# Designing a helical minibinder against a bacterial glyoxalase

The target was a glyoxalase from the Terrabacteria group, possibly a single domain of it. Its site was a surface of strands and neighboring loops, with polar side chains set among aromatic and aliphatic ones.

Target sequence: MDHAVVHFEIVGDDPEALAQFYTELLGWKIEKMPGFTDYWAIDTGGEGPMGGMMKREAPQQTGLNYVAVEDVEGYAAKAVELGGQMVMGKTEVQGMGWFCVIIDPQGNPFGIWQCMEQQGCCCGCDTE

Starting binder, 64 residues with two helices: DEIKEILKAKIKDTQERAKKILKEIREEEGEDGDDDDDDFYSLFHIFFILLHKVIWNYILAINQ

Computed backbone of the complex, before any changes:
């Protein structure tokens, strides 16, 4: 498994202006999510992950990147051993998989994701 | 703890909200909607976008 980023996030004080910046620069498709005022969905148009854009509502608020792993419990334990802090342990998303949320040694939160099924999940490995 | 149980319930609620949003998007586009625009939203994509505030509300609550 390549441990690729499977979801990325961009946070800004003015997401509408920020979305226009990225669309003009990179040609990304960025749509405000129906029924929401402060969430945008990002499609880069390439083979990479899709993302989200959100309004910054607290000074410490960052986007969370999620990385695909084979085993969220094992990688969370290793992350703690390396100096990280697990803030959400293995959490099931029924029918989809499991995730953990970790703060790295310099205070950045990120997620790790374990896909339950091969279909409809981000998996860089080709076990067969 | 009680906070972890509340968070678990919020995760399940987030998943249900993502499913409802995806269903509404697909109904609004109609049954003959063009496939490329329908693939712009997936359950995975919507769920993690919605999860952002759930995670941050939790992180901020455990910080002093």
């Amino acid at each position: 498994m390549d441990h690729a980023v499977v979801h990325f996030e961009i946070v800004g004080d003015d997401p509408e202006a920020l979305a226009q910046f990225y669309t003009e620069l990179l040609g990304w498709k960025i749509e405000k999510m129906p029924g929401f005022t402060d969430y945008w969905a990002i499609d880069t148009g390439g083979e990479g992950p899709m993302g989200g854009m959100m309004k910054r509502e607290a000074p410490q608020q960052t986007g969370l990147n999620y990385v695909a792993v084979e085993d969220v419990e094992g990688y969370a334990a290793k992350a703690v051993e390396l100096g990280g802090q697990m803030v959400m342990g293995k959490t099931e998303v029924q029918g989809m998989g499991w995730f953990c949320v970790i703060i790295d040694p310099q205070g950045n939160p990120f997620g790790i994701w374990q896909c339950m099924e091969q279909q409809g999940c981000c998996c860089g490995c080709d076990t067969e | 703890d009680e906070i972890k149980e509340i968070l678990k319930a919020k995760i399940k609620d987030t998943q249900e909200r993502a499913k409802k949003i995806l269903k509404e998007i697909r109904e609004e586009e109609g049954e003959d909607g063009d496939d490329d625009d329908d693939d712009f939203y997936s359950l995975f994509h919507i769920f993690f976008i919605l999860l952002h505030k759930v995670i941050w509300n939790y992180i901020l609550a455990i910080n002093q």

All structures and outcomes here were computed, and none was measured. Each mutant was made from the template, meaning the best design so far.

## The second helix and its flanks

Leucine 43 to phenylalanine with leucine 50 to histidine underperformed in silico. Phe43 added target Val93 to its Met96 contact, but His50 kept only Tyr39 of the target's Phe36 and Tyr39 pair. A polar ring may have suited that aromatic patch less than leucine did.

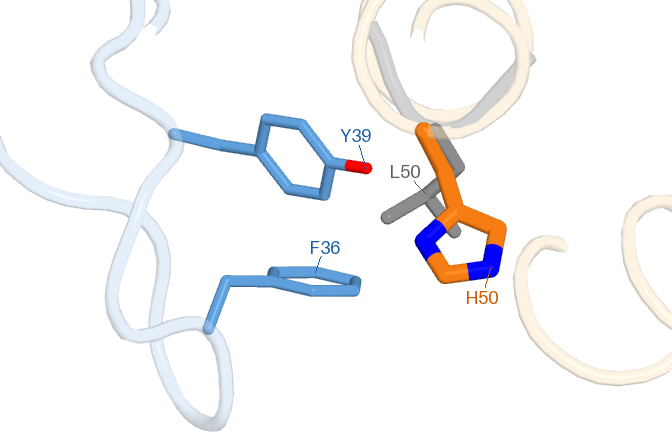
Leucine 50 to histidine beside target Phe36 and Tyr39, with the old side chain gray, the new orange and the target blue. The close-ups each come from a single predicted structure, whose polar contacts are dashed; only those that persist from model to model count as bonds in the text.

Predicted binding was essentially unchanged by tyrosine 41 to tryptophan plus leucine 60 to phenylalanine. Trp41 reached beyond target Ala41 to Lys32, Met33 and Pro34, and Phe60 settled against target Ala58. The extra contacts brought no evident benefit.

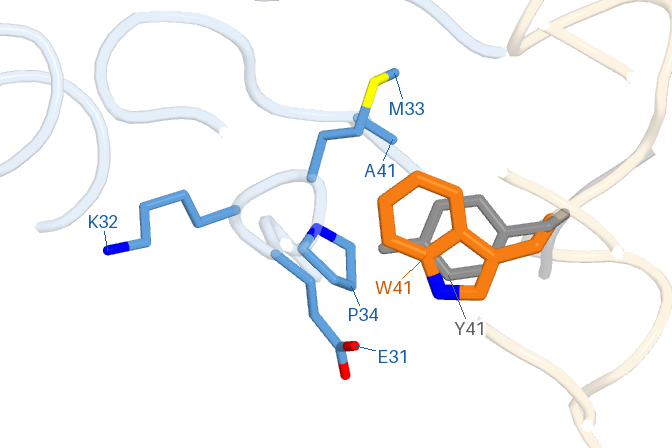
Tyrosine 41 to tryptophan near target Lys32, Met33, Pro34 and Ala41.

Leucine 7 to valine with phenylalanine 44 to glycine came out about level. Val7 only grazed target Met88, and Gly44 gave up the ring's packing against target Val6, Met96 and Trp113. The contacts did not explain why that loss was tolerated.

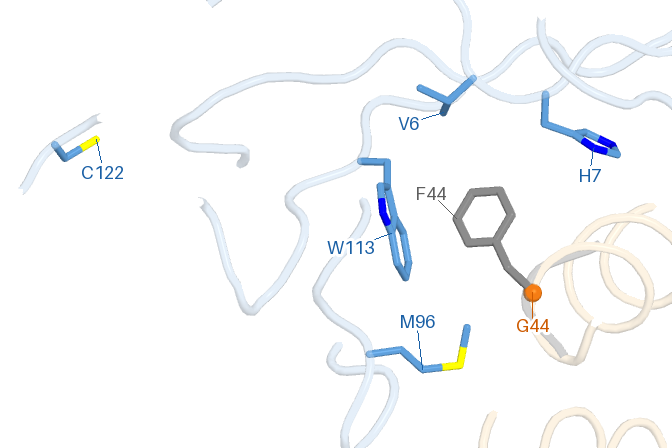
Phenylalanine 44 to glycine opposite target Val6, Met96 and Trp113.

## The helix face over the strands

Phenylalanine 48 to alanine with leucine 50 to lysine was predicted to bind far worse. No reliable pose emerged. In the template, Phe48 lay against target His7, Tyr66 and Trp113, so alanine may have left a hollow, while lysine brought charge to a position facing aromatic rings.

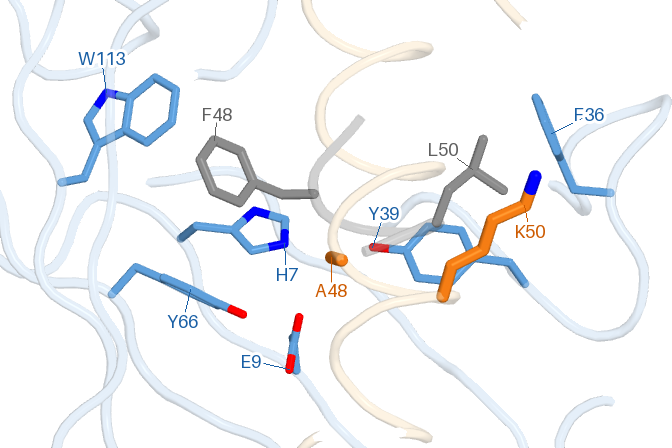
Phenylalanine 48 to alanine and leucine 50 to lysine, with target His7, Phe36, Tyr39, Tyr66 and Trp113.

Histidine 45 to leucine, leucine 50 to tryptophan and tryptophan 56 to histidine were together strongly disfavored by the calculation. This mutant could not be placed with confidence. The template's His45 and Trp56 had hydrogen-bonded to the target backbone at Gly51 and Thr62, respectively. Leucine lacks a polar side chain and histidine covers less surface than tryptophan, but no single cause was isolated.

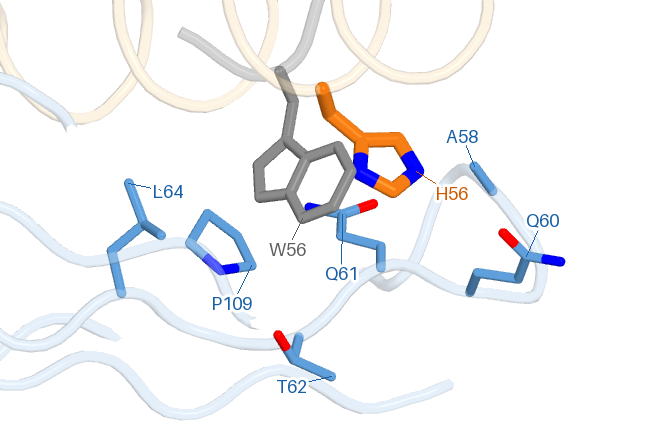
Tryptophan 56 to histidine by target Gln60, Gln61, Thr62, Leu64 and Pro109.

Leucine 7 to glycine, phenylalanine 47 to leucine and isoleucine 49 to valine reduced predicted binding. Leu47 gained target Met96, but Gly7 lost target Met88, and Val49 no longer reached target Ala41 or Gly52. Thinner hydrophobic packing was a plausible cause.

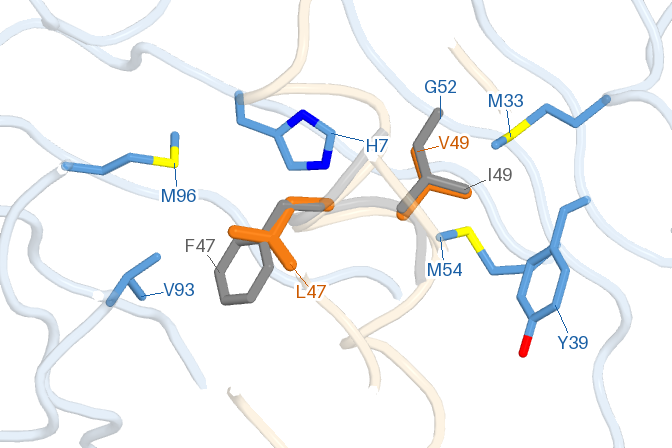
Isoleucine 49 to valine and phenylalanine 47 to leucine, with target Met33, Tyr39, Met54, Val93 and Met96.

Phenylalanine 44 to valine with histidine 52 to aspartate came out behind in the prediction. His52 had hydrogen-bonded to target Glu9 and Gln61, whereas Asp52 put a negative charge beside Glu9, despite bonding to the target's Leu64 backbone. Val44 lost target Val6, but glycine had been tolerated there, making aspartate the likelier culprit.

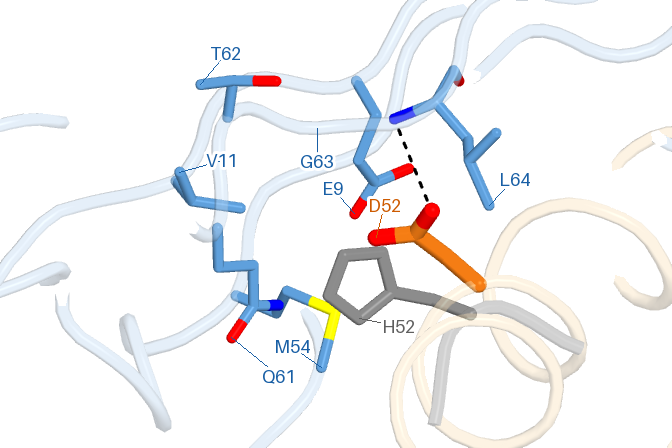
Histidine 52 to aspartate near target Glu9, Met54, Gln61 and Leu64.

The mutant combining isoleucine 25 to valine, histidine 45 to tyrosine and phenylalanine 48 to tryptophan underperformed badly in silico. Val25 still touched target Pro34, Tyr45 added a hydrogen bond to the target's Ile42 backbone, and Trp48 added target Phe99. These contacts did not explain the drop, though the larger rings may have crowded the area around target His7.

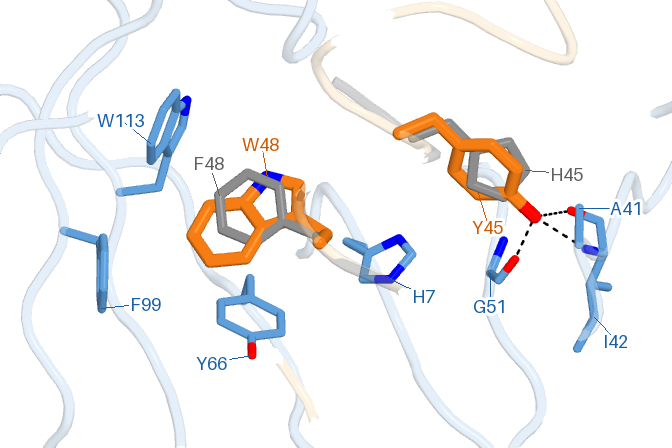
Histidine 45 to tyrosine and phenylalanine 48 to tryptophan, with target His7, Ile42, Tyr66, Phe99 and Trp113.

## The rim and the polar contacts

With isoleucine 46 to serine and tyrosine 58 to alanine, predicted binding was sharply reduced. The binder's placement became uncertain. Ile46 had rested on target Met33, and Tyr58 on target Val87 and Met88, so the small replacements probably removed support at two separate spots.

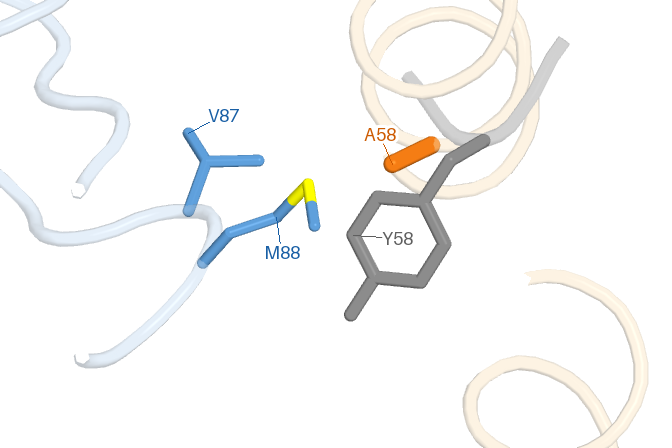
Tyrosine 58 to alanine beside target Val87 and Met88.

Glutamine 15 to asparagine, lysine 53 to arginine and isoleucine 62 to threonine made little difference to the prediction. Asn15 kept the hydrogen bond to the target's Gln94 backbone but lost Val93, and Thr62 lost target Val87. Arg53 kept the salt bridge to target Glu57 and added one to Asp38, perhaps offsetting those losses.

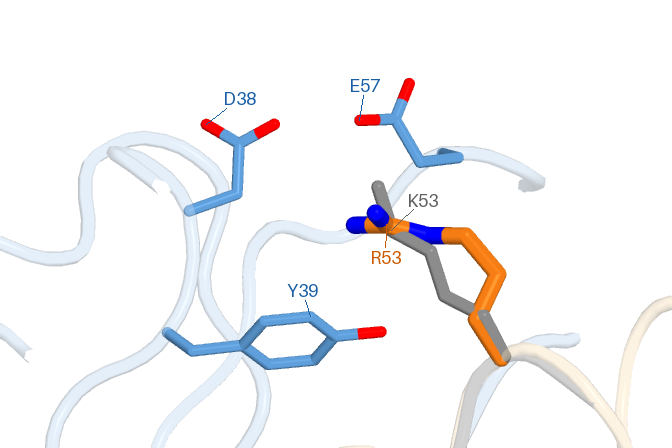
Lysine 53 to arginine with target Asp38, Tyr39 and Glu57.

Aspartate 39 to tyrosine, histidine 45 to glutamine and tyrosine 58 to phenylalanine were predicted to bind about as well as the template. Position 39 had no stable contact either way. Gln45 hydrogen-bonded to the target backbone at Gly51 and now Ile42. Phe58 still covered target Val87 and Met88, suggesting that the ring mattered more than tyrosine's hydrogen bond.

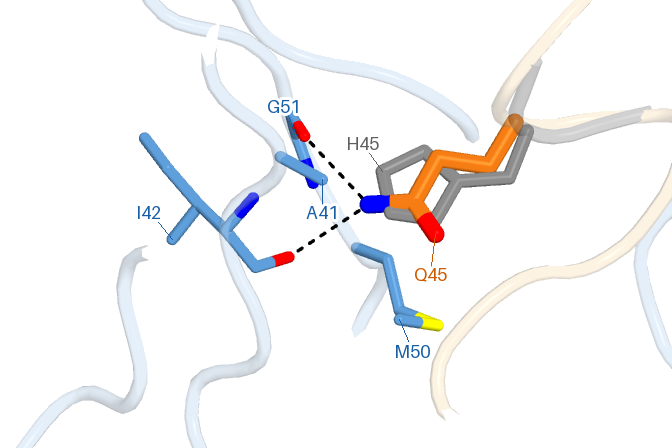
Histidine 45 to glutamine among target Ala41, Ile42, Met50 and Gly51.

Phenylalanine 40 to asparagine plus histidine 52 to lysine was disfavored by the calculation. Asn40 abandoned a patch including target Lys29, Glu31 and Asp43. Lys52 traded hydrogen bonds with target Glu9 and Gln61 for ones with His7 and the nearby backbone. A positive charge, it seemed, might not substitute for histidine's geometry.

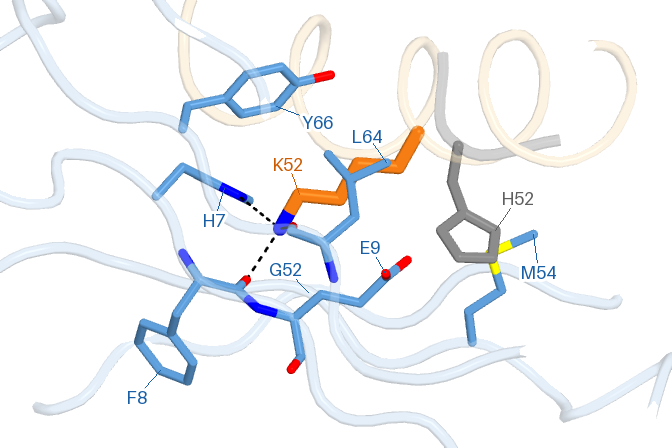
Histidine 52 to lysine near target His7, Phe8, Glu9, Leu64 and Tyr66.

Phenylalanine 40 to leucine with isoleucine 49 to leucine left predicted binding about the same, so the starting design remained the template. Leu40 covered part of its old patch. Leu49 lost target Tyr39 and Met54 but, unlike valine, still reached Ala41 and Gly52.

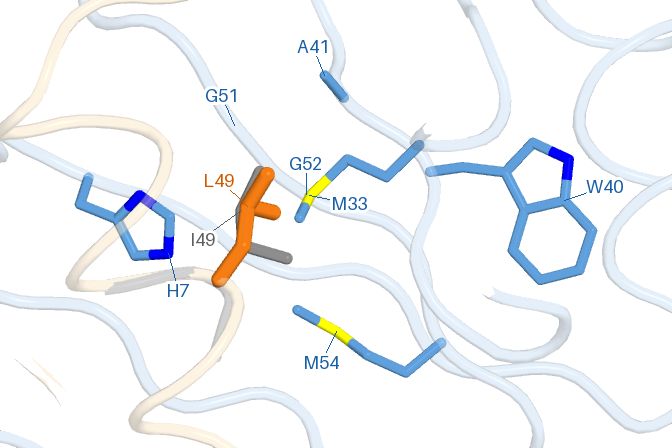
Isoleucine 49 to leucine with target Met33, Ala41, Gly52 and Met54.

## The aromatic pocket and surrounding loops

Glutamate 24 to isoleucine with phenylalanine 48 to leucine outperformed the template in silico, and both were carried forward. On the first helix, Ile24 met target Pro34, where glutamate had made no lasting contact. Leu48 retained target His7, Tyr66 and Trp113, while binder His45 moved its hydrogen bond from target Gly51 to His7. The new hydrophobic contact, an easier fit in the pocket, or both could have helped.

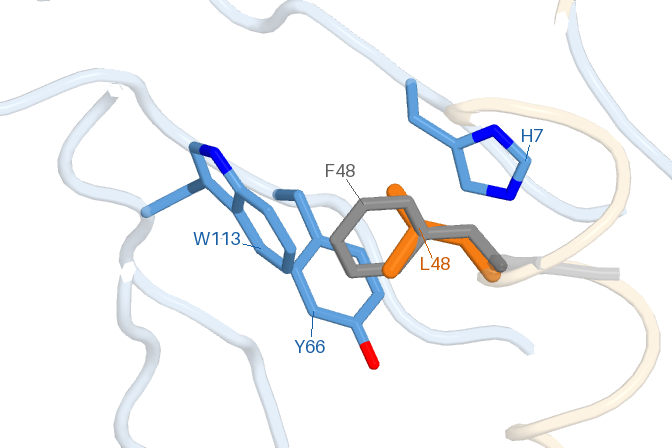
Phenylalanine 48 to leucine against target His7, Tyr66 and Trp113.

Phenylalanine 40 to alanine, tyrosine 41 to serine and leucine 60 to tyrosine came out ahead in the prediction, giving a new template. The old rings' contacts around target Glu31 disappeared. Ala40 instead touched target Cys122, which Ser41 only brushed, and Tyr60 lay against target Ala58. Smaller residues may have made room for the target's Cys122 loop, though no replacement was tested alone.

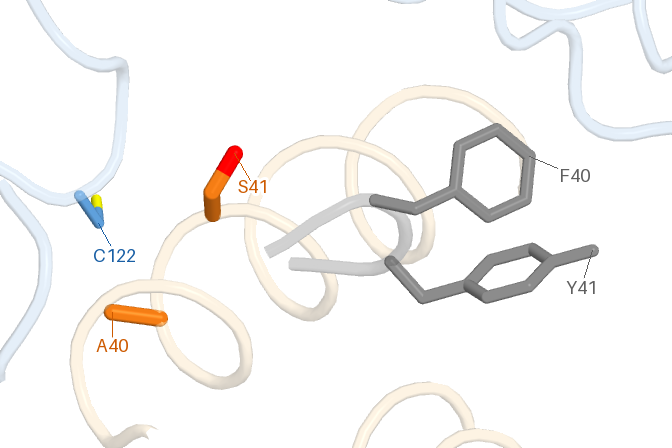
Phenylalanine 40 to alanine and tyrosine 41 to serine near target Cys122, with the old binder overlaid on the new pose.

Glutamine 15 to leucine, lysine 53 to arginine and asparagine 63 to histidine roughly tied with that template in silico and were not kept. Leu15 retained target Val93 but lost Met96 and the Gln94 backbone hydrogen bond. Arg53 made firmer contact with target Glu57, while His63 merely skimmed target Gln85 and Ile103.

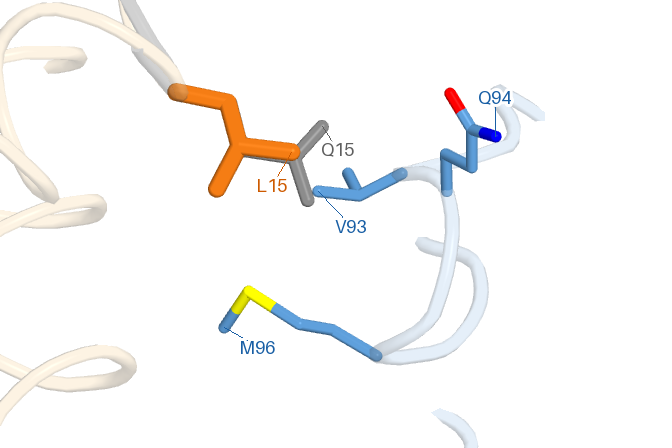
Glutamine 15 to leucine beside target Val93, Gln94 and Met96.

## The interface as a whole

The best design carried Ile24, Ala40, Ser41, Leu48 and Tyr60. It was predicted to bind far better than the start, with a confidently modelled interface.

Final sequence: DEIKEILKAKIKDTQERAKKILKIIREEEGEDGDDDDDDASSLFHIFLILLHKVIWNYIYAINQ

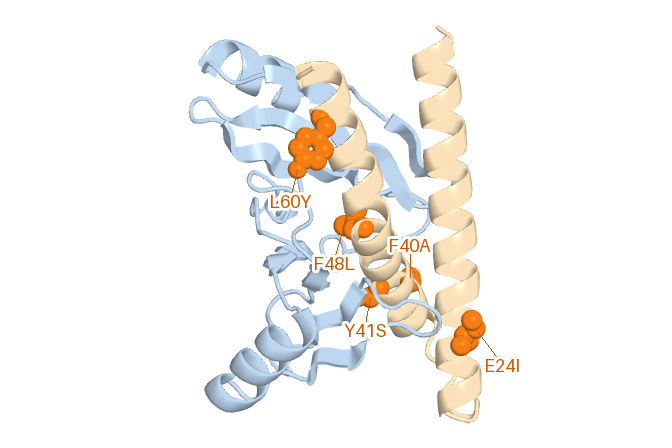
The final complex, with the target pale blue, the binder pale orange and side chains that differ from the start as orange spheres.

Because replacements always came in groups, the lessons for individual positions were inferences. The predictions favored a largely hydrophobic second helix: a medium-sized residue at binder position 48, isoleucine or leucine at 49, and leucine at 50. They also favored keeping Ile46, Trp56 and an aromatic ring at 58, along with histidine or glutamine for hydrogen bonding at 45 and histidine at 52, facing target Glu9. Toward the edges, the preferred combination was isoleucine at 24, small residues at 40 and 41, and tyrosine at 60. The calculation disfavored mutants with alanine or tryptophan at 48, polar or bulky side chains at 50, or a charge of either sign at 52.